Biochemist: Which surface of the target, a bacterial STAS domain-containing protein, does this 81-residue minibinder cover?

The target is: MEIKTSDYRVWYDPENSTVFCSGYLRLDGAEEYQPIMDLLINAINDQPAITVNLRELEFLNSSGISMLSMFVIKVRQNGKIQLIFEGSSKILWQTKSLKNLQRLMPSIKLDFA

The starting binder is: NEFEKEFKKLLEMKEKVEKMKENEGEVTKEEVSEALKELKKIFAKGVELLGDLSEEAWEALDSFVDTAVKALDILDELAKQ

Computed backbone of the complex, before any changes:
Amino acid sequence: MEIKTSDYRVWYDPENSTVFCSGYLRLDGAEEYQPIMDLLINAINDQPAITVNLRELEFLNSSGISMLSMFVIKVRQNGKIQLIFEGSSKILWQTKSLKNLQRLMPSIKLDFA
Amino acid sequence: NEFEKEFKKLLEMKEKVEKMKENEGEVTKEEVSEALKELKKIFAKGVELLGDLSEEAWEALDSFVDTAVKALDILDELAKQ
């Protein structure tokens, strides 16, 4: 499954149970983010672990951070899924926002490069 | 402002959930589920209202997240009952 525009790409790699996000995400509100949320939720089906790779995601607006927070809360409610975020220490929004996601779900693994 | 109104709702939700914990023998699974739905709506909207994060917004977000986590932890405990 893949969502691709000139500004951003979100796609799922089933071989590695990894969702990749790249580019610049500035969608308006939860409705426009819903397809990305659906992709994330579909990726967590019967998988024991899921990785979300954000190393090429240069920008995520507040609606996107809100969407990602809702995904984390849903994974937390399952209780049996290991969630890993692969991020970049060079991308400013990620260092604080991903640590806040870890506060929502303390078992999240953060892997900064 | 709109974020302050949403933070007030979050604080009221935290108090509601704390009272549910005090009365956990009388709380139904449906009540826990509805509280969780409401908490998620409040949290999602509050994060969206902060906009692109400035340094002032980071401190506000930190307090907002802390309050939400406390309420969420209680609801998770109640859901196990």

Structural biologist: A mostly helical face, where the target's nonpolar I65, M70, I73 and L104 lie among serines and the charged R76, K96 and R103. The binder covers it with helices 2 and 3. All structures and binding outcomes here are computed, not measured.

Biochemist: Binder L61, in helix 3, only grazes target N100. Is L61F predicted to harm or help the complex?

Structural biologist: To help greatly, making this the best design so far. F61 rests against target I65, S97 and N100, and binder W58 gains contact with target I65 and W93. The larger ring probably fills space that leucine leaves empty.

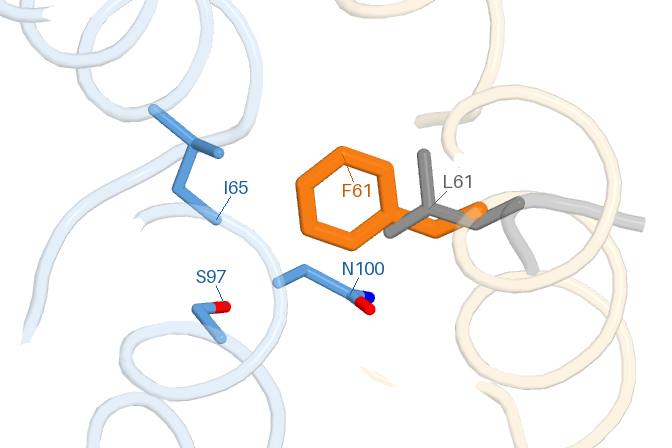
L61F beside target I65, S97 and N100, with the old side chain gray, the new one orange and target residues blue. Each close-up shows one of several predicted models, with close polar atoms joined by dashes; the description keeps to bonds found in a majority of the models.

Biochemist: Next door, binder D62 forms a salt bridge with target R103. What is the net effect of D62N?

Structural biologist: A predicted loss in binding, so D62 stays. N62 hydrogen-bonds to target N100 and R103, but the salt bridge goes, as do binder W58's new contacts. Which change matters is unclear.

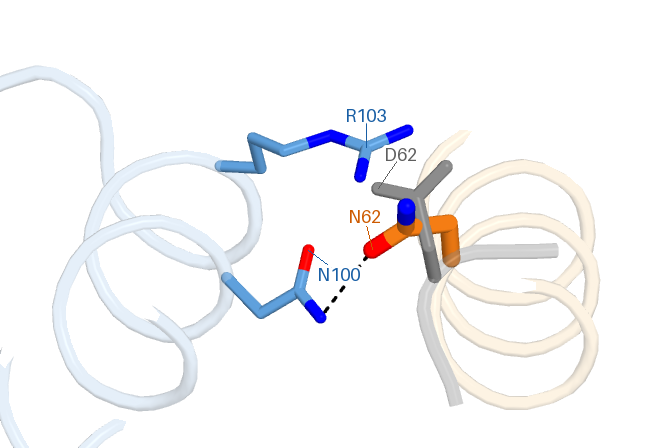
D62N with target N100 and R103.

Biochemist: Binder A57, in helix 3, has no steady target contact. Gain, loss or no change from A57F?

Structural biologist: A predicted gain, and it is carried forward. F57 meets target S62 and I65, while the binder's loop residues G51 and L53 also engage that serine. The ring seems to extend the nonpolar contact toward the loop.

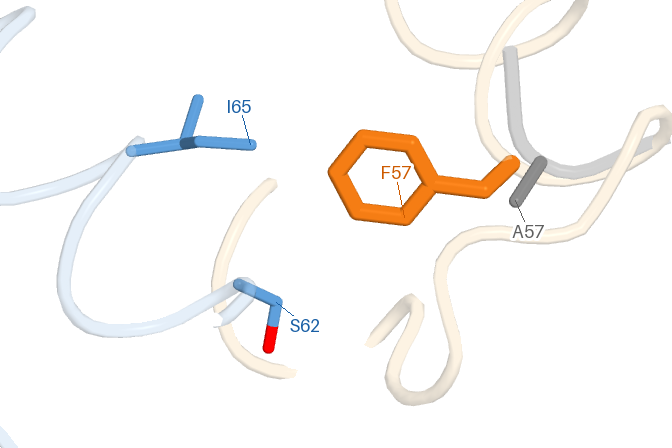
A57F with target S62 and I65.

Biochemist: In helix 2, binder V47 lies against target I65 and S66. Is V47S likely to strengthen binding?

Structural biologist: No, it is expected to weaken it greatly, so V47 stays. Serine hydrogen-bonds to target S66 but loses I65. A polar bond apparently cannot replace valine's nonpolar packing.

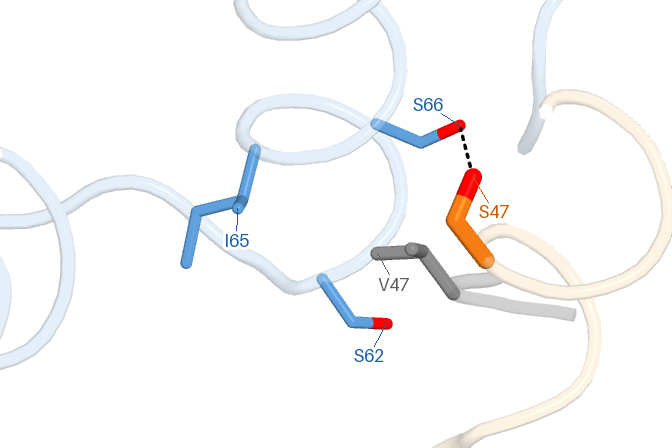
V47S with target S62, I65 and S66.

Biochemist: Binder V69, in helix 3, contacts target R103 and L104. Is the V69T variant predicted to be the better binder?

Structural biologist: No, predicted worse, and it is dropped. Threonine only brushes target R76, R103 and L104. It is about valine's size, so the likely problem is a hydroxyl where a methyl suits the surface.

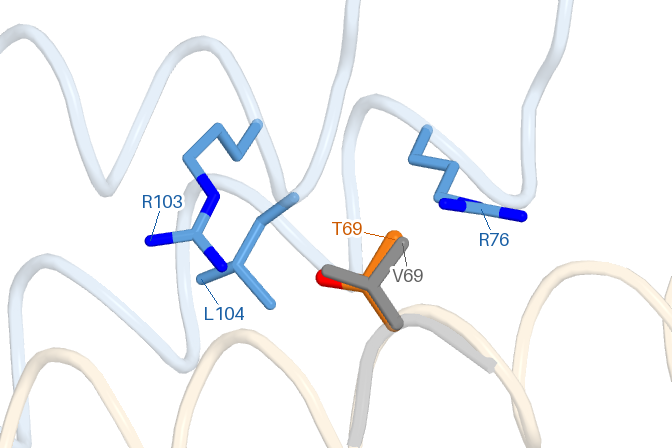
V69T with target R76, R103 and L104.

Biochemist: The binder's loop residue G51 makes a backbone hydrogen bond to target S62. What is your verdict on G51N?

Structural biologist: Strongly unfavourable; predicted binding falls sharply, so G51 stays. Asparagine hardly reaches target S62, and binder L53 loses its packing against target S62 and I65, although binder L50 gains a backbone bond to the serine. Glycine probably permits a loop shape that asparagine disturbs.

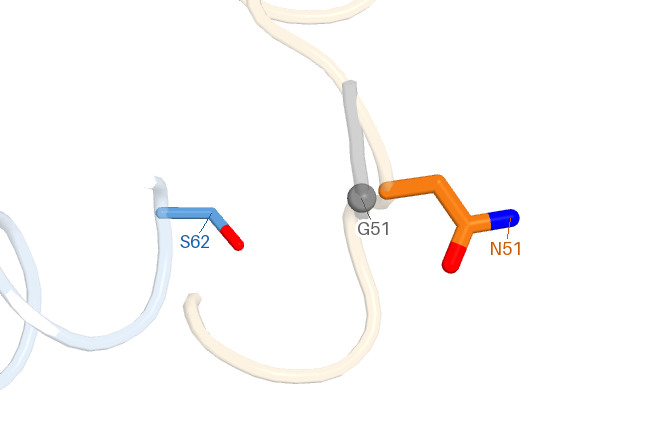
G51N with target S62.

Biochemist: Binder A44, in helix 2, touches target M70 and bonds through its backbone to target S66. Does A44I help or harm?

Structural biologist: It harms modelled binding and is set aside. Isoleucine keeps both contacts and adds packing against target S66, but binder F43 loses target M70, and binder K40 comes near the like-charged target K74. The extra bulk may shift the helix.

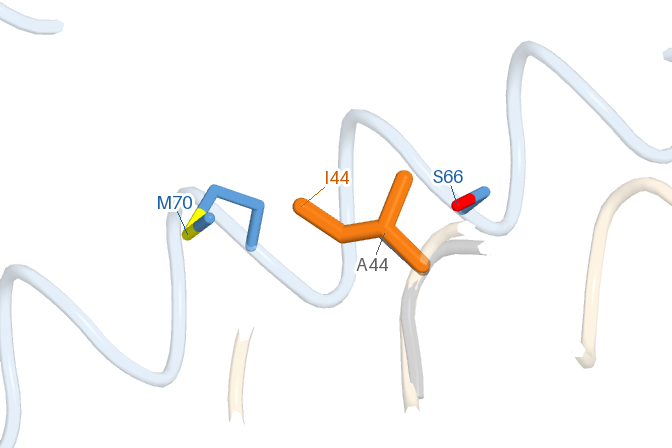
A44I with target S66 and M70.

Biochemist: Back to binder D62 and its salt bridge with target R103. What net effect does D62S have?

Structural biologist: Essentially none is predicted, so D62 remains. The new serine hydrogen-bonds to target R103, while binder G51's backbone bond and binder F61's contact with target S97 disappear. The charge therefore looks dispensable, and its loss alone cannot explain D62N.

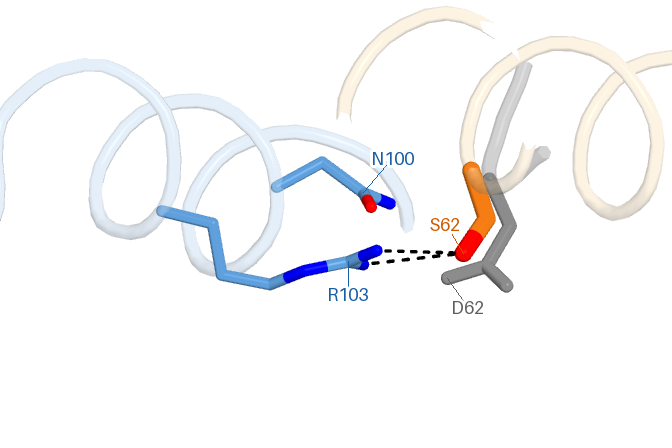
D62S with target N100 and R103.

Biochemist: In the loop, binder L53 nestles against target F59, S62 and I65. Does L53M bring a gain, a loss or no change?

Structural biologist: A predicted loss, so leucine stays. Methionine contacts target N61 and I65, leaving F59 and S62, and binder G51 loses its backbone bond. The flexible chain may seat the loop less well.

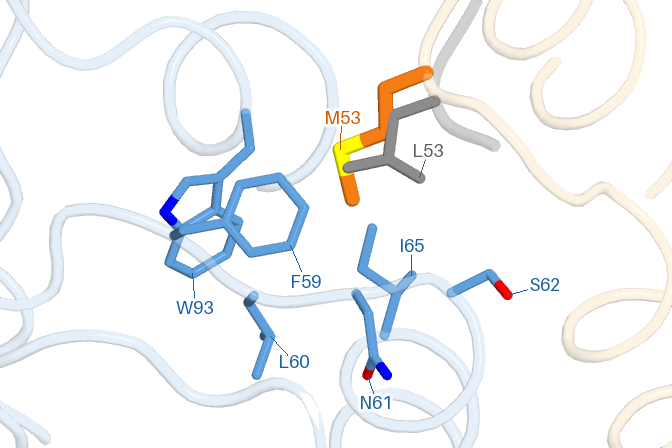
L53M with target F59, L60, N61, S62, I65 and W93.

Biochemist: Binder E55, in helix 3, forms a salt bridge with target K96. Is E55Q likely to tighten binding?

Structural biologist: No, it is predicted to be neutral and is not kept. Glutamine barely reaches that lysine. The salt bridge may be worth little because water competes for both charges.

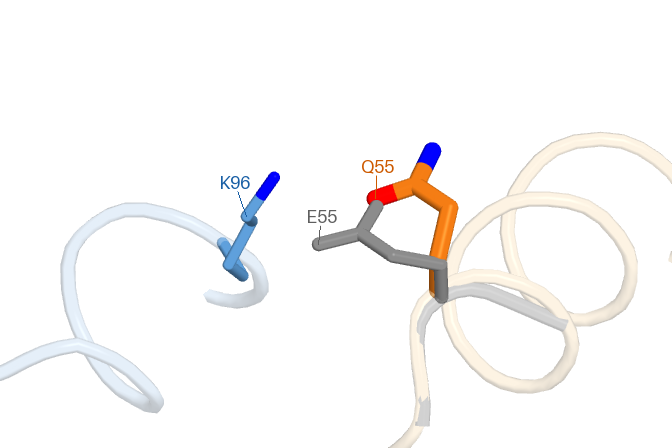
E55Q with target K96.

Biochemist: Binder K40, in helix 2, leans on target M70 and I73. Is the K40M variant predicted to bind better?

Structural biologist: Yes, and it becomes the best design so far. Methionine touches the same two residues, while contacts shift along the helix: binder E48 gains target G29, and binder F43 trades target S69 and M70 for S66. An uncharged side chain probably suits this nonpolar patch better.

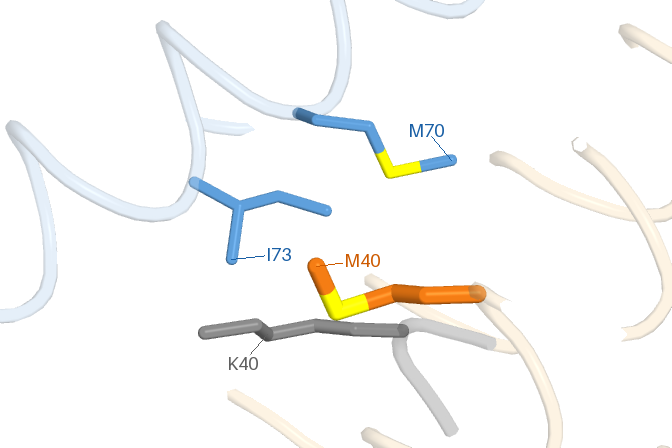
K40M with target M70 and I73.

Biochemist: Binder L53 now contacts target F59, N61 and S62, with a backbone bond to that serine. What verdict would you give L53I?

Structural biologist: Neutral; predicted binding is flat, and L53 remains. Isoleucine packs against target I65 instead but retains the backbone bond, and binder D52 adds another to the same serine. Unlike methionine, it may keep the loop anchored.

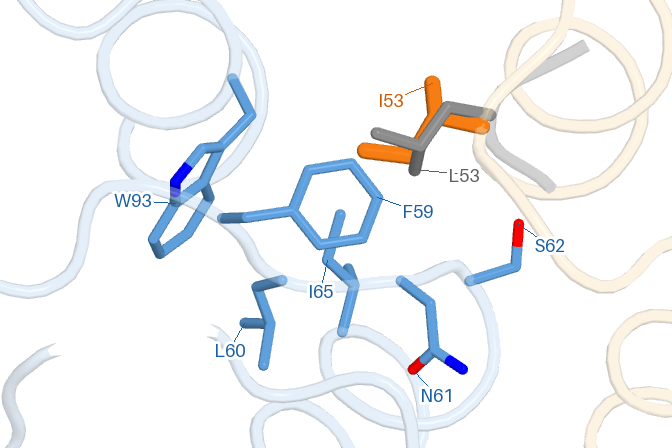
L53I with target F59, L60, N61, S62, I65 and W93.

Biochemist: Binder W58, in helix 3, covers target I65, K96 and S97. Is W58N harmful or helpful?

Structural biologist: Neither, by prediction, so W58 stays. Asparagine only skims target K96, and binder L53 and V65 lose some contacts too. The contacts do not explain why this costs so little.

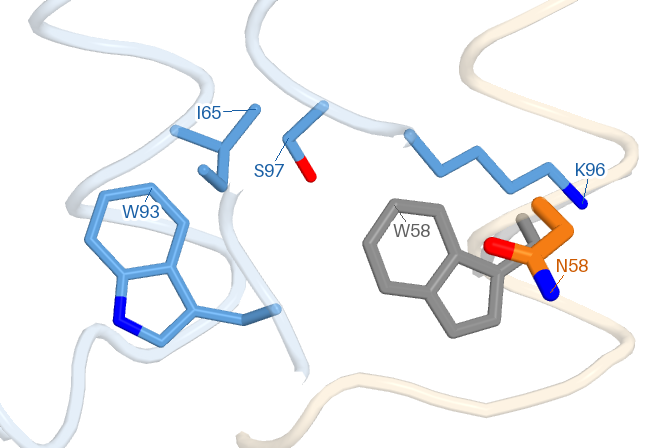
W58N with target I65, W93, K96 and S97.

Biochemist: Binder M40 sits against target M70 and I73. What is the net effect of the M40L mutation?

Structural biologist: No net change is predicted, and M40 is retained. Leucine touches both only lightly, and binder F64 moves from target M70 to S69. Nonpolar character may matter more here than a close fit.

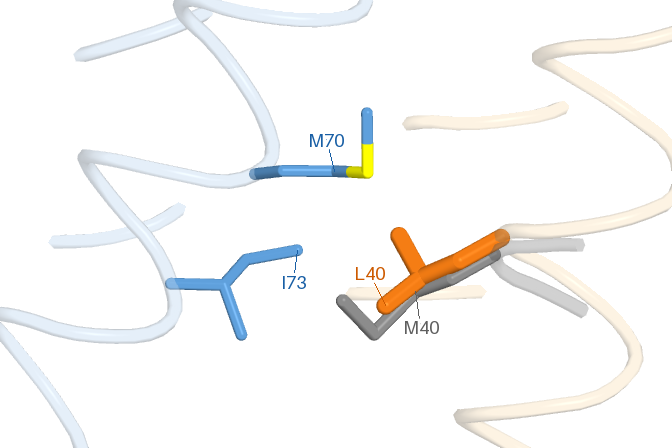
M40L with target M70 and I73.

Biochemist: Binder A68, in helix 3, just reaches target I73 and L104. Gain, loss or no change from A68L?

Structural biologist: A predicted loss, so alanine stays. Leucine presses on target L104, but binder F64 loses target M70, binder L72 loses target Q77, and binder D73 loses its salt bridge to target R76. The bulk plausibly pushes these neighbours away.

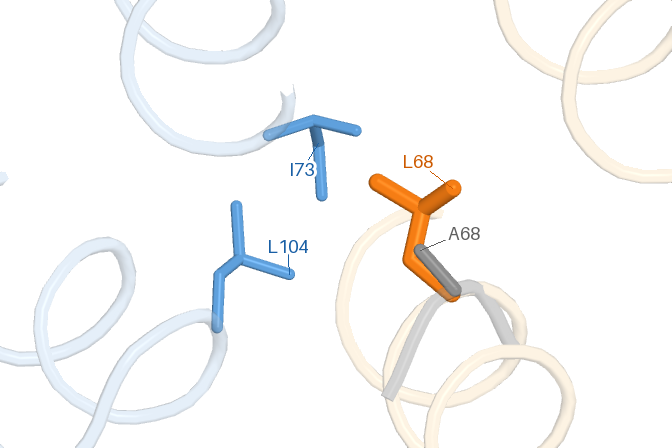
A68L with target I73 and L104.

Biochemist: Returning to binder M40, against target M70 and I73, is M40W likely to strengthen binding?

Structural biologist: No, the prediction is about level, so methionine stays. Tryptophan contacts target S66 and M70 and hydrogen-bonds to that serine's backbone, but gives up target I73. The position seems to accept hydrophobic residues of varied size.

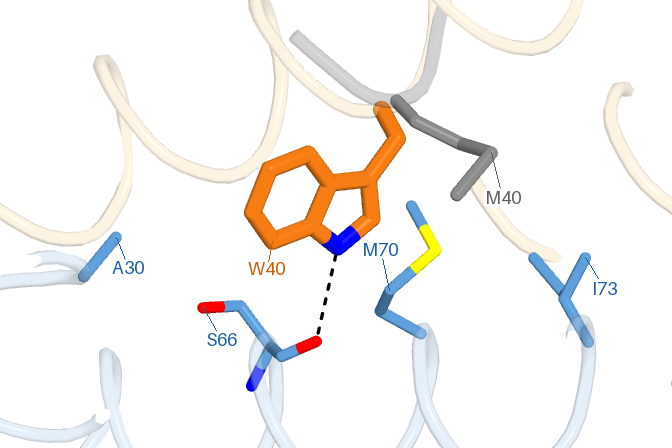
M40W with target A30, S66, M70 and I73.

Biochemist: Which design is best overall?

Structural biologist: The one combining L61F, A57F and K40M. It is predicted to bind far better than the start, with a confidently modelled interface.

Its sequence is: NEFEKEFKKLLEMKEKVEKMKENEGEVTKEEVSEALKELMKIFAKGVELLGDLSEEFWEAFDSFVDTAVKALDILDELAKQ

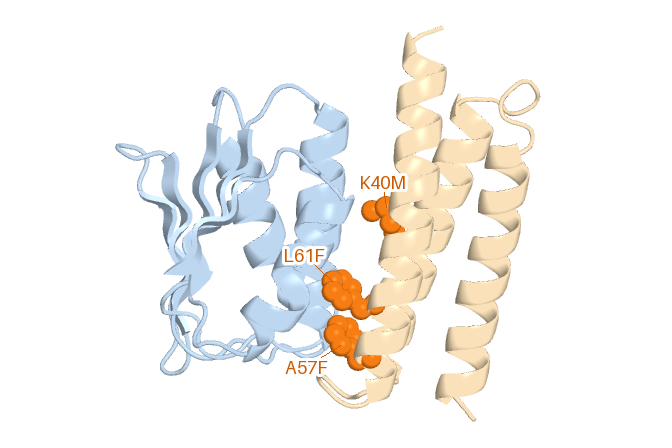
The whole final complex, with the target pale blue, the binder pale orange and the K40M, A57F and L61F side chains as orange spheres.

Biochemist: So what does this target want from a binder?

Structural biologist: The predictions favour nonpolar packing in specific places: phenylalanines at binder positions 57 and 61 around target I65, valine at 47 nearby, valine at 69 against target L104, and an uncharged, hydrophobic residue at 40 beside target M70. In the binder's loop, they favour glycine at 51 and leucine or isoleucine at 53, close to target S62.

They argue against polar replacements for those valines, bulky residues in place of binder A44 and A68, asparagine at 51 or 62, and methionine at 53. Binder D52, D66, D73 and D76 pair with target arginines in the final model, but no variant mutates them. The salt bridges from binder E55 and D62, like the ring of W58, can each be given up with little predicted cost.